Client: The target is human ISG20L2 (UniProt Q9H9L3): PRKMVAIDCEMVGTGPKGHVSSLARCSIVNYNGDVLYDEYILPPCHIVDYRTRWSGIRKQHMVNATPFKIARGQILKILTGKIVVGHAIHNDFKALQYFHPKSLTRDTSHIPPLNRKADCPENATMSLKHLTKKLLNRDIQVGKSGHSSVEDAQATMELYKLVEVEWEEHLARNPP

The starting antibody Fv is: VH: QVQLVQSGAEVKKPGASVKVSCKASGYTFTDYYMHWVRQAPGQGLEWVGWIDPNSGGTFYAQKFEGRVTMTRDTSISTAYMELSRLRSDDTAVYYCARGDYTYGYEFDLWGRGTLVTVSS VL: QAVLTQPPSVSGAPGQRVTISCTGSSSNIGAGYDVHWYQQLPGTAPKLLIYDNSNRPSGVPDRFSGSKSGTSASLAITGLQAEDEADYYCQSYDYSLEAWVFGGGTQLTVL

In silico complex, binder last:
């Protein structure tokens, strides 16, 4: 059986008016929620908007941050060959400039059985915060100091575990 | 109409540079990656690299690192590929192709190609 | 030297079935990456024929089908027609090269 990890990333604003999302933190946890990777990452271009209210990233975090190219290499070595779970995970992969196989990707924002368990419309895109509160009875992303990517990755893995057997069987019958 | 319109054929000498353009219309330019693929006469397809028009981020095949530069101008929905230090074996048709952002980046829209001939 | 291996040519009579193989390795098809197929008519740009192993874009007839197993993929064409005479390329992603990779192409001749 393939190993499974969960990933979550925090982005800052780069490019004109800070509208481009660039990777500034990445956390990866294993199936049991143990942290395999958690680094602040220095984007290759000028940071225009730290987006601290949501990202939790501040200027001091960038002083000793791992340069993007090095961090990306480290992250990709961890992800290669594994089932990767995330929430709206395409944004994480875009920020990594990385392509993970569809058959090895699990997106908790697009799993109808998970929405059903939360009494949400099956095809709605629900936030991680909402699903975590409804299904795990936990408050994450509390306050205005920004998100914790470790906390979010751990929550994402726990949510996936709620539907893992059903969803893995579904994907085996309906390959992407 | 959804289409990619490429610049015209180029004839260059060895050692020169060429810059090919690819103008997108009929869709949101920044929602898709733009790939470049070349095809030497009588040969198969060879991937050169991609640019994310939204961020300007690029990724090049190892063979072309150091010789290729991909850029874009979002105000005119145009991607560019510049290849420097041209050699005779760079003679090829250069295609731009749109790739979706999701996994399994199939190229669902292609330009008609730009012939670049490198000869003395 | 193409990363994905295809036969250089195949042929068939009108109405018959042909298949085109695409053989990869553990760093591309075998790693779970999808296979896409392109048709290139003489003097034209490639056109997407099959994506994500087996899906047909709108406008592609159902006599074209694709499959993937292990490290290989296959394109099948049934009810072969003269207009199917073209070059066919498979494509996937290779994680060790960090590159989109194509097969060497297969020239289909309709007899």
């Amino acid at each position: 059986p393939r190993k499974m990890v969960a990933i979550d990333c925090e982005m800052v604003g780069t490019g004109p008016k800070g509208h481009v999302s660039s990777l500034a933190r990445c956390s990866i946890v294993n199936y049991n929620g143990d942290v395999l990777y958690d680094e602040y990452i220095l984007p290759p271009c000028h940071i225009v908007d730290y987006r601290t209210r949501w990202s939790g990233i501040r200027k001091q975090h960038m002083v000793n941050a791992t340069p993007f190219k090095i961090a990306r290499g480290q992250i990709l070595k961890i992800l290669t060959g594994k089932i990767v779970v995330g929430h709206a995970i395409h944004n994480d992969f875009k920020a990594l400039q990385y392509f993970h196989p569809k058959s090895l990707t699990r997106d908790t924002s697009h799993i109808p059985p998970l929405n059903r368990k939360a009494d949400c419309p099956e095809n709605a895109t629900m936030s991680l915060k909402h699903l975590t509160k409804k299904l795990l009875n936990r408050d994450i992303q509390v306050g205005k100091s920004g998100h914790s990517s470790v906390e979010d990755a751990q929550a994402t893995m726990e949510l996936y575990k709620l539907v893992e057997v059903e969803w893995e069987e579904h994907l085996a019958r309906n390959p992407p | 109409q959804v289409q990619l319109v490429q610049s015209g054929a180029e004839v260059k000498k060895p050692g020169a540079s060429v810059k090919v353009s690819c103008k997108a219309s009929g869709y949101t330019f920044t929602d898709y990656y733009m790939h470049w693929v070349r095809q030497a006469p009588g040969q198969g397809l060879e991937w050169v690299g991609w640019i994310d028009p939204n961020s300007g981020g690029t990724f090049y095949a190892q063979k072309f690192e150091g010789r290729v530069t991909m850029t874009r101008d979002t105000s005119i929905s145009t991607a560019y590929m510049e290849l420097s230090r041209l050699r005779s074996d760079d003679t090829a048709v250069y295609y731009c192709a749109r790739g979706d952002y999701t996994y399994g980046y199939e190229f669902d829209l292609w330009g008609r190609g730009t012939l670049v001939t490198v000869s003395s | 030297q193409a990363v994905l291996t295809q036969p250089p040519s195949v042929s068939g009579a009108p109405g018959q079935r042909v298949t085109i193989s695409c053989t990869g390795s553990s760093s591309n098809i075998g790693a779970g990456y999808d296979v896409h197929w392109y048709q290139q008519l003489p003097g034209t740009a490639p056109k997407l024929l099959i994506y994500d192993n087996s899906n047909r874009p709108s406008g592609v007839p159902d006599r074209f089908s694709g499959s993937k197993s292990g490290t290989s993929a296959s394109l099948a064409i049934t009810g072969l027609q003269a207009e199917d005479e073209a070059d066919y390329y498979c494509q996937s992603y290779d994680y060790s090269l960090e590159a989109w990779v194509f097969g060497g192409g297969t020239q289909l001749t309709v007899l």

Consultant: Every structure and binding outcome here is computed rather than measured.

Client: Numbering each chain sequentially, what does heavy T102S do in the first trial?

Consultant: It is predicted to be strongly deleterious. Heavy Thr102, in CDR-H3, has no consistent target contact, yet with serine the model cannot place the antibody reliably. Threonine's methyl group may help shape the loop, but the contacts offer no explanation.

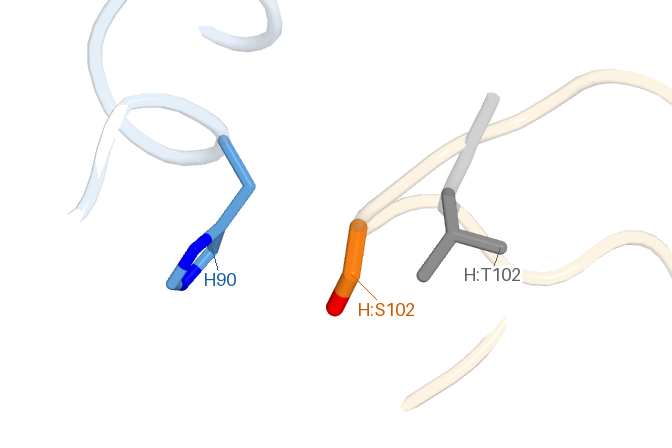
Heavy T102S is shown near target His90, with the old side chain gray, the new one orange and the target blue. Only one of the repeated predictions is pictured each time, with dashes for its possible hydrogen bonds; the text goes by what most predictions agree on, which may be fewer bonds.

Client: What about heavy T102S together with light Y95F?

Consultant: The pair badly underperforms the starting baseline in silico. Light Tyr95, in CDR-L3, originally rests against target Thr80. After the edits the binding orientation is uncertain, and since T102S does that alone, we learn little about phenylalanine.

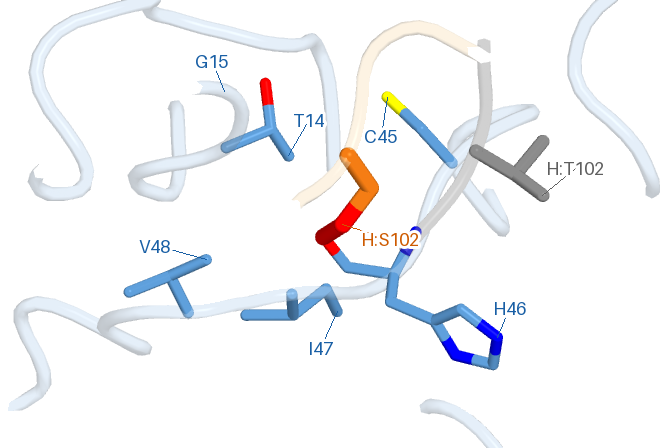
Heavy T102S is shown with target Thr14, His46 and Ile47, the old binder overlaid on the new pose.

Client: And light G32A?

Consultant: This edit is predicted to be neutral and is not kept. In CDR-L1, glycine's backbone hydrogen bond to target Ser103 gives way to alanine packing against target Leu104, perhaps an even trade. Heavy Tyr33 also reaches target Lys94, and heavy Tyr103 hydrogen-bonds to target Thr105, without net benefit.

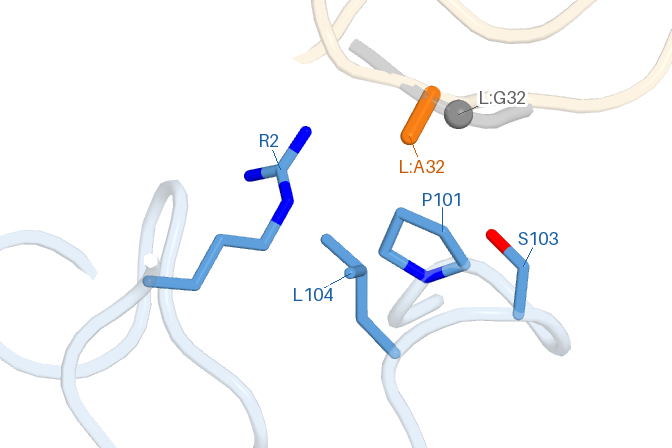
Light G32A is shown with target Pro101, Ser103 and Leu104.

Client: How does heavy N54W fare?

Consultant: By the model, it is far less likely to bind. Heavy Asn54, in CDR-H2, has no regular partner on the target, and tryptophan leaves the complex without a dependable arrangement. The large ring may be hard to accommodate.

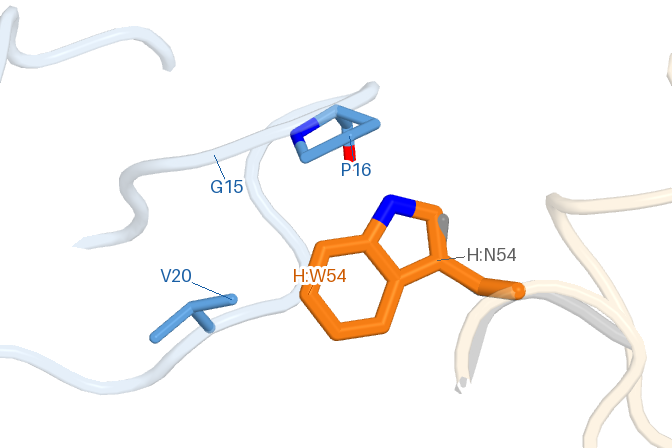
Heavy N54W is shown with target Gly15, Pro16 and Val20, the old binder overlaid on the new pose.

Client: What happens with heavy N54D and light Y95F?

Consultant: The design is predicted to bind much more tightly and becomes the baseline. Heavy Asp54 forms a salt bridge with target Lys94, which uncharged asparagine cannot do. Light Phe95 lies against target Thr80 as tyrosine does, suggesting the hydroxyl is dispensable. Packing is lost between heavy Tyr103 and target Phe93, and between light Asp52 and target Lys102. The new charge pair is a plausible contributor, but this trial does not separate the edits.

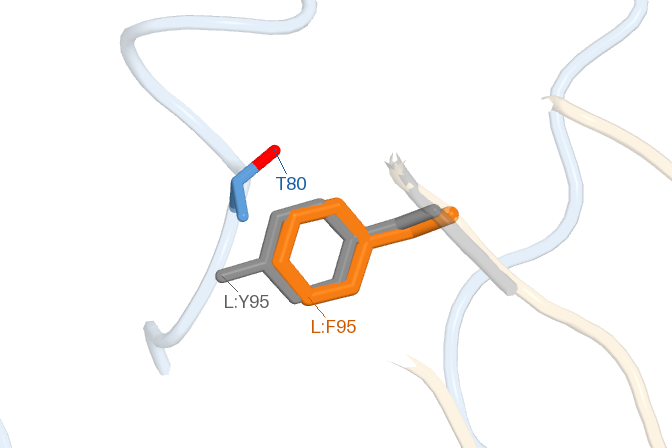
Light Y95F is shown with target Thr80.

Client: How about heavy T102S with light H36Y and Y93W?

Consultant: Together they are predicted to destabilize the complex greatly. In this baseline heavy Thr102 sits against target His90, which the smaller serine only grazes. Light position 36 makes no lasting contact with either side chain, and light Trp93 keeps tyrosine's contact with target Phe99. New packing of heavy Tyr105 and light Asp52 against target Lys102 does not compensate. The missing methyl or the bulkier ring could be responsible.

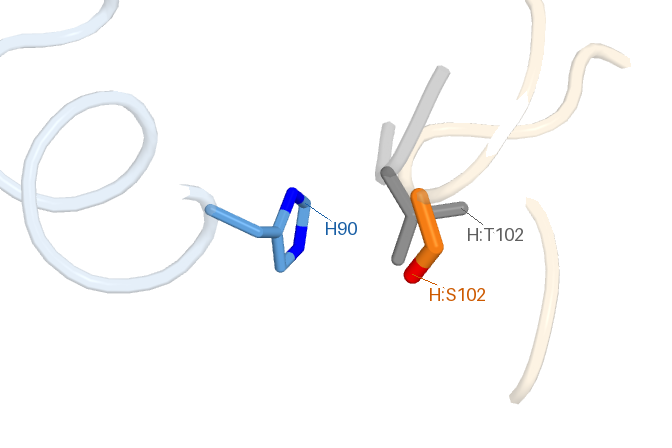
Heavy T102S is shown with target His90.

Client: What does heavy D54V do?

Consultant: That variant is predicted to bind far more weakly. Valine loses the salt bridge and merely brushes target Val20 and Lys94, while heavy Trp50 comes away from target Phe99. Contacts gained by heavy Tyr33 and Tyr101 do not make up for it. As a single edit, it suggests that this spot beside a lysine suits a small acidic residue much better than a hydrophobic one.

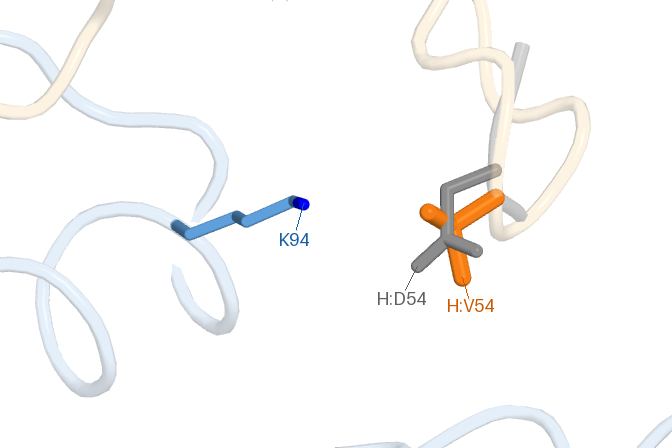
Heavy D54V is shown with target Lys94.

Client: And light D34E, H36Y and N55K together?

Consultant: They outperform the baseline in silico, and all three carry forward. Light Asp34, in CDR-L1, hardly reaches target Lys102. Glutamate, one methylene longer, nestles against target Pro101 and Lys102 and hydrogen-bonds to the backbone of target Lys102 and Ser103. In CDR-L2, light Lys55 meets target Pro176 where asparagine has no stable contact, while light Tyr36 remains unengaged. Heavy Tyr33, heavy Tyr103 and light Asp52 gain contacts too. Glutamate's reach may help, though the credit belongs to the set.

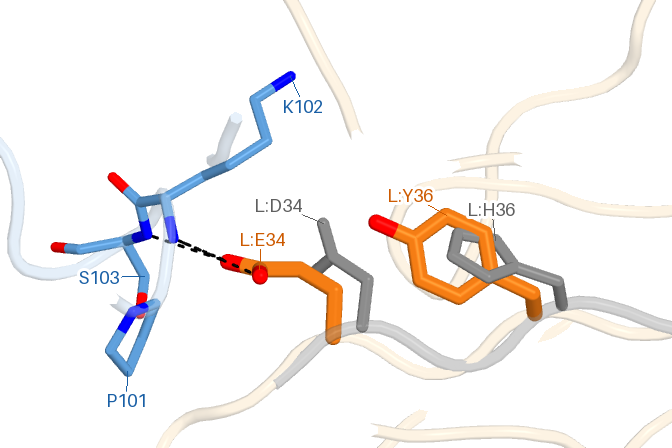
Light D34E and H36Y are shown with target Pro101, Lys102 and Ser103.

Client: What about heavy Y103Q with light Y33V and K55W?

Consultant: The combination is predicted to be severely deleterious, and no trustworthy binding mode emerges. In the baseline, heavy Tyr103 makes a backbone hydrogen bond to target Lys102, and light Lys55 touches target Pro176. Light Tyr33 spreads across target Phe99, His100 and Pro101 and hydrogen-bonds to that phenylalanine's backbone. Valine offers neither ring nor hydroxyl, a likely cost, although any of the three edits could contribute.

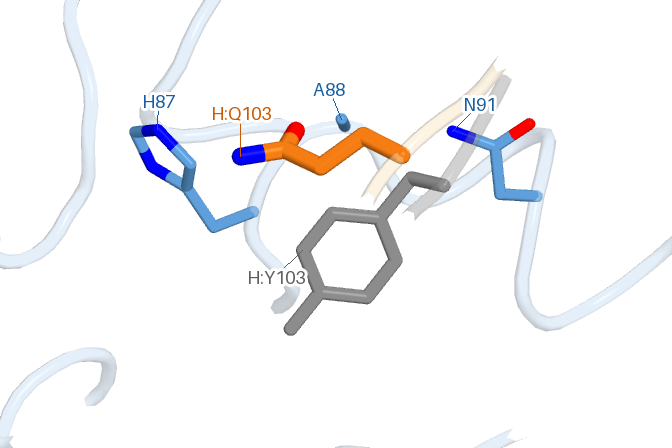
Heavy Y103Q is shown with target His87, Ala88 and Asn91, the old binder overlaid on the new pose.

Client: How does heavy T102S alone fare on the current baseline?

Consultant: Here it is predicted to be neutral, and threonine stays. Serine preserves the packing against target His90. Heavy Phe59 picks up target Arg72 and heavy Tyr103 engages target His110, while heavy Tyr33 leaves target Lys94. Perhaps the edits adopted so far let the interface absorb a change that the starting design cannot.

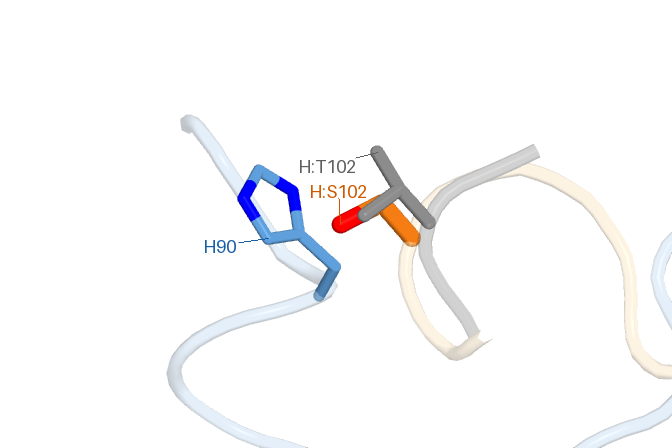
Heavy T102S is shown beside target His90.

Client: And heavy T102S plus light F95I?

Consultant: They perform about as well as the baseline in silico, so it stands. Heavy Ser102 again meets target His90, and light Ile95 keeps phenylalanine's contact with target Thr80 while adding target Tyr98. Other contacts come and go. A branched hydrophobic side chain seems able to replace the ring here.

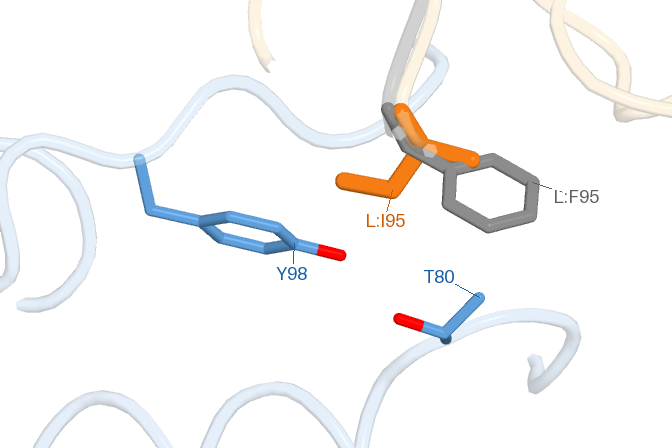
Light F95I is shown with target Thr80 and Tyr98.

Client: What comes of light G32A, S54N and F95I?

Consultant: By the model, this design is about as likely to bind, and it is not adopted. Light Ala32 exchanges the hydrogen bond to target Ser103 for packing against target Pro101 and Leu104. Light position 95 shifts from target Thr80 to Tyr98, and light position 54 has no persistent contact before or after. Light Lys55 gains a hydrogen bond to the backbone of target Pro176, but heavy Tyr33 loses target Lys94.

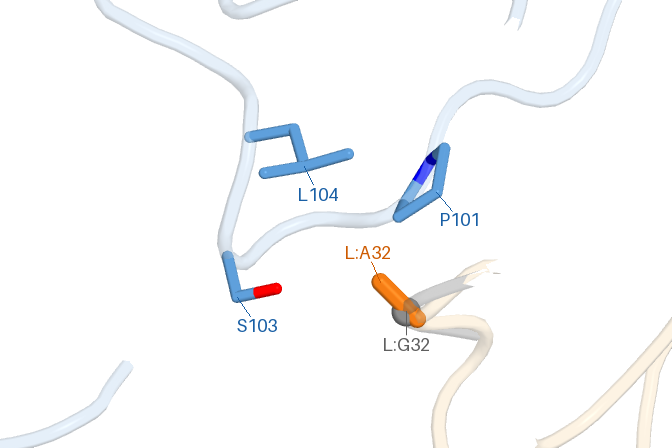
Light G32A is shown beside target Pro101, Ser103 and Leu104.

Client: What about just light G32A and F95I?

Consultant: The pair is predicted to stabilize the complex slightly and joins the baseline. Light Ala32 again trades target Ser103 for Pro101 and Leu104, and light Ile95 trades target Thr80 for Tyr98, this time with no losses elsewhere. Matching nonpolar surfaces may explain the gain. Only light S54N separates this from the previous trial, but the margin is small.

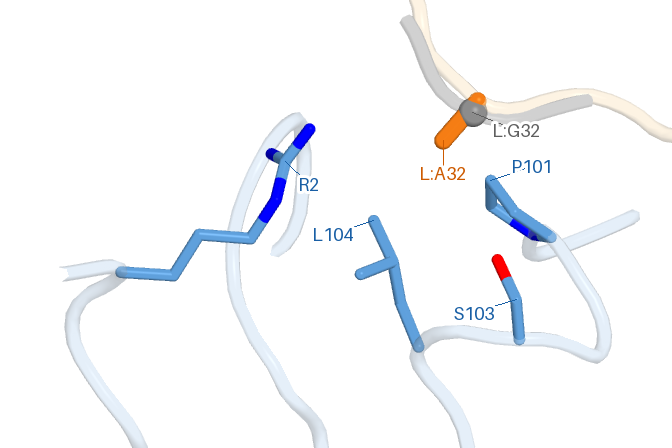
Light G32A is shown with target Arg2, Pro101, Ser103 and Leu104.

Client: And heavy D52W?

Consultant: Predicted binding is essentially unchanged, so aspartate stays. Heavy Asp52, in CDR-H2, forms a salt bridge with target Lys94, whereas tryptophan leans against that lysine. The heavy Asp54 salt bridge also disappears, and heavy Tyr101 gains target His90. Packing can apparently offset the lost charge pairs, so a salt bridge alone may not explain the preference at heavy position 54.

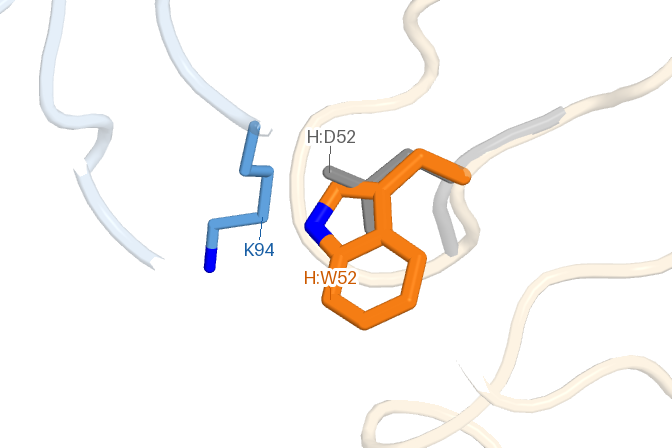
Heavy D52W is shown with target Lys94.

Client: Which design is best overall?

Consultant: The one carrying heavy N54D and light G32A, D34E, H36Y, N55K and Y95I. It is predicted to bind far more tightly than the start, with a confidently modelled interface.

Its sequence is: VH: QVQLVQSGAEVKKPGASVKVSCKASGYTFTDYYMHWVRQAPGQGLEWVGWIDPDSGGTFYAQKFEGRVTMTRDTSISTAYMELSRLRSDDTAVYYCARGDYTYGYEFDLWGRGTLVTVSS VL: QAVLTQPPSVSGAPGQRVTISCTGSSSNIGAAYEVYWYQQLPGTAPKLLIYDNSKRPSGVPDRFSGSKSGTSASLAITGLQAEDEADYYCQSYDISLEAWVFGGGTQLTVL

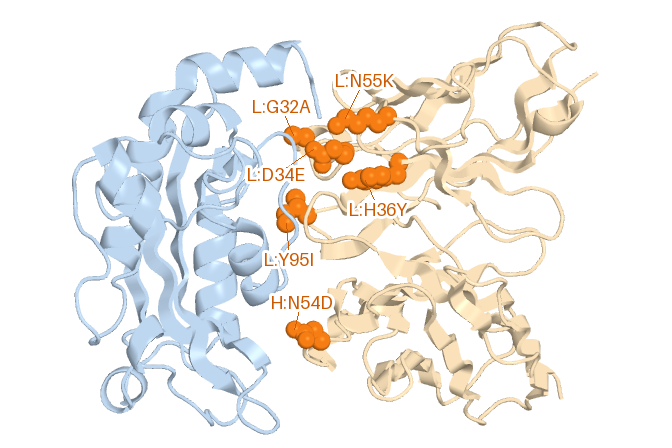
The final complex shows the target in pale blue, the binder in pale orange and the changed side chains as orange spheres.

Client: What does this target want from a binder?

Consultant: The predictions favor aromatic rings around target Phe99, supplied by heavy Tyr33, Trp50 and Tyr105 and light Tyr33, Tyr93 and Trp100. They also favor acids facing the target's basic residues: heavy Asp54 and the more replaceable heavy Asp52 at Lys94, light Asp52 at Lys102, and light Glu98 at Arg72. Most of these positions are not tested individually.

On the light chain, the favored combinations put glutamate at 34 to reach the target backbone, alanine at 32 and a hydrophobic side chain at 95. Threonine is the safer choice at heavy 102. The predictions argue against valine or tryptophan at heavy 54, and suggest caution in shrinking light Tyr33 or enlarging light Tyr93, though both warnings come from combined edits.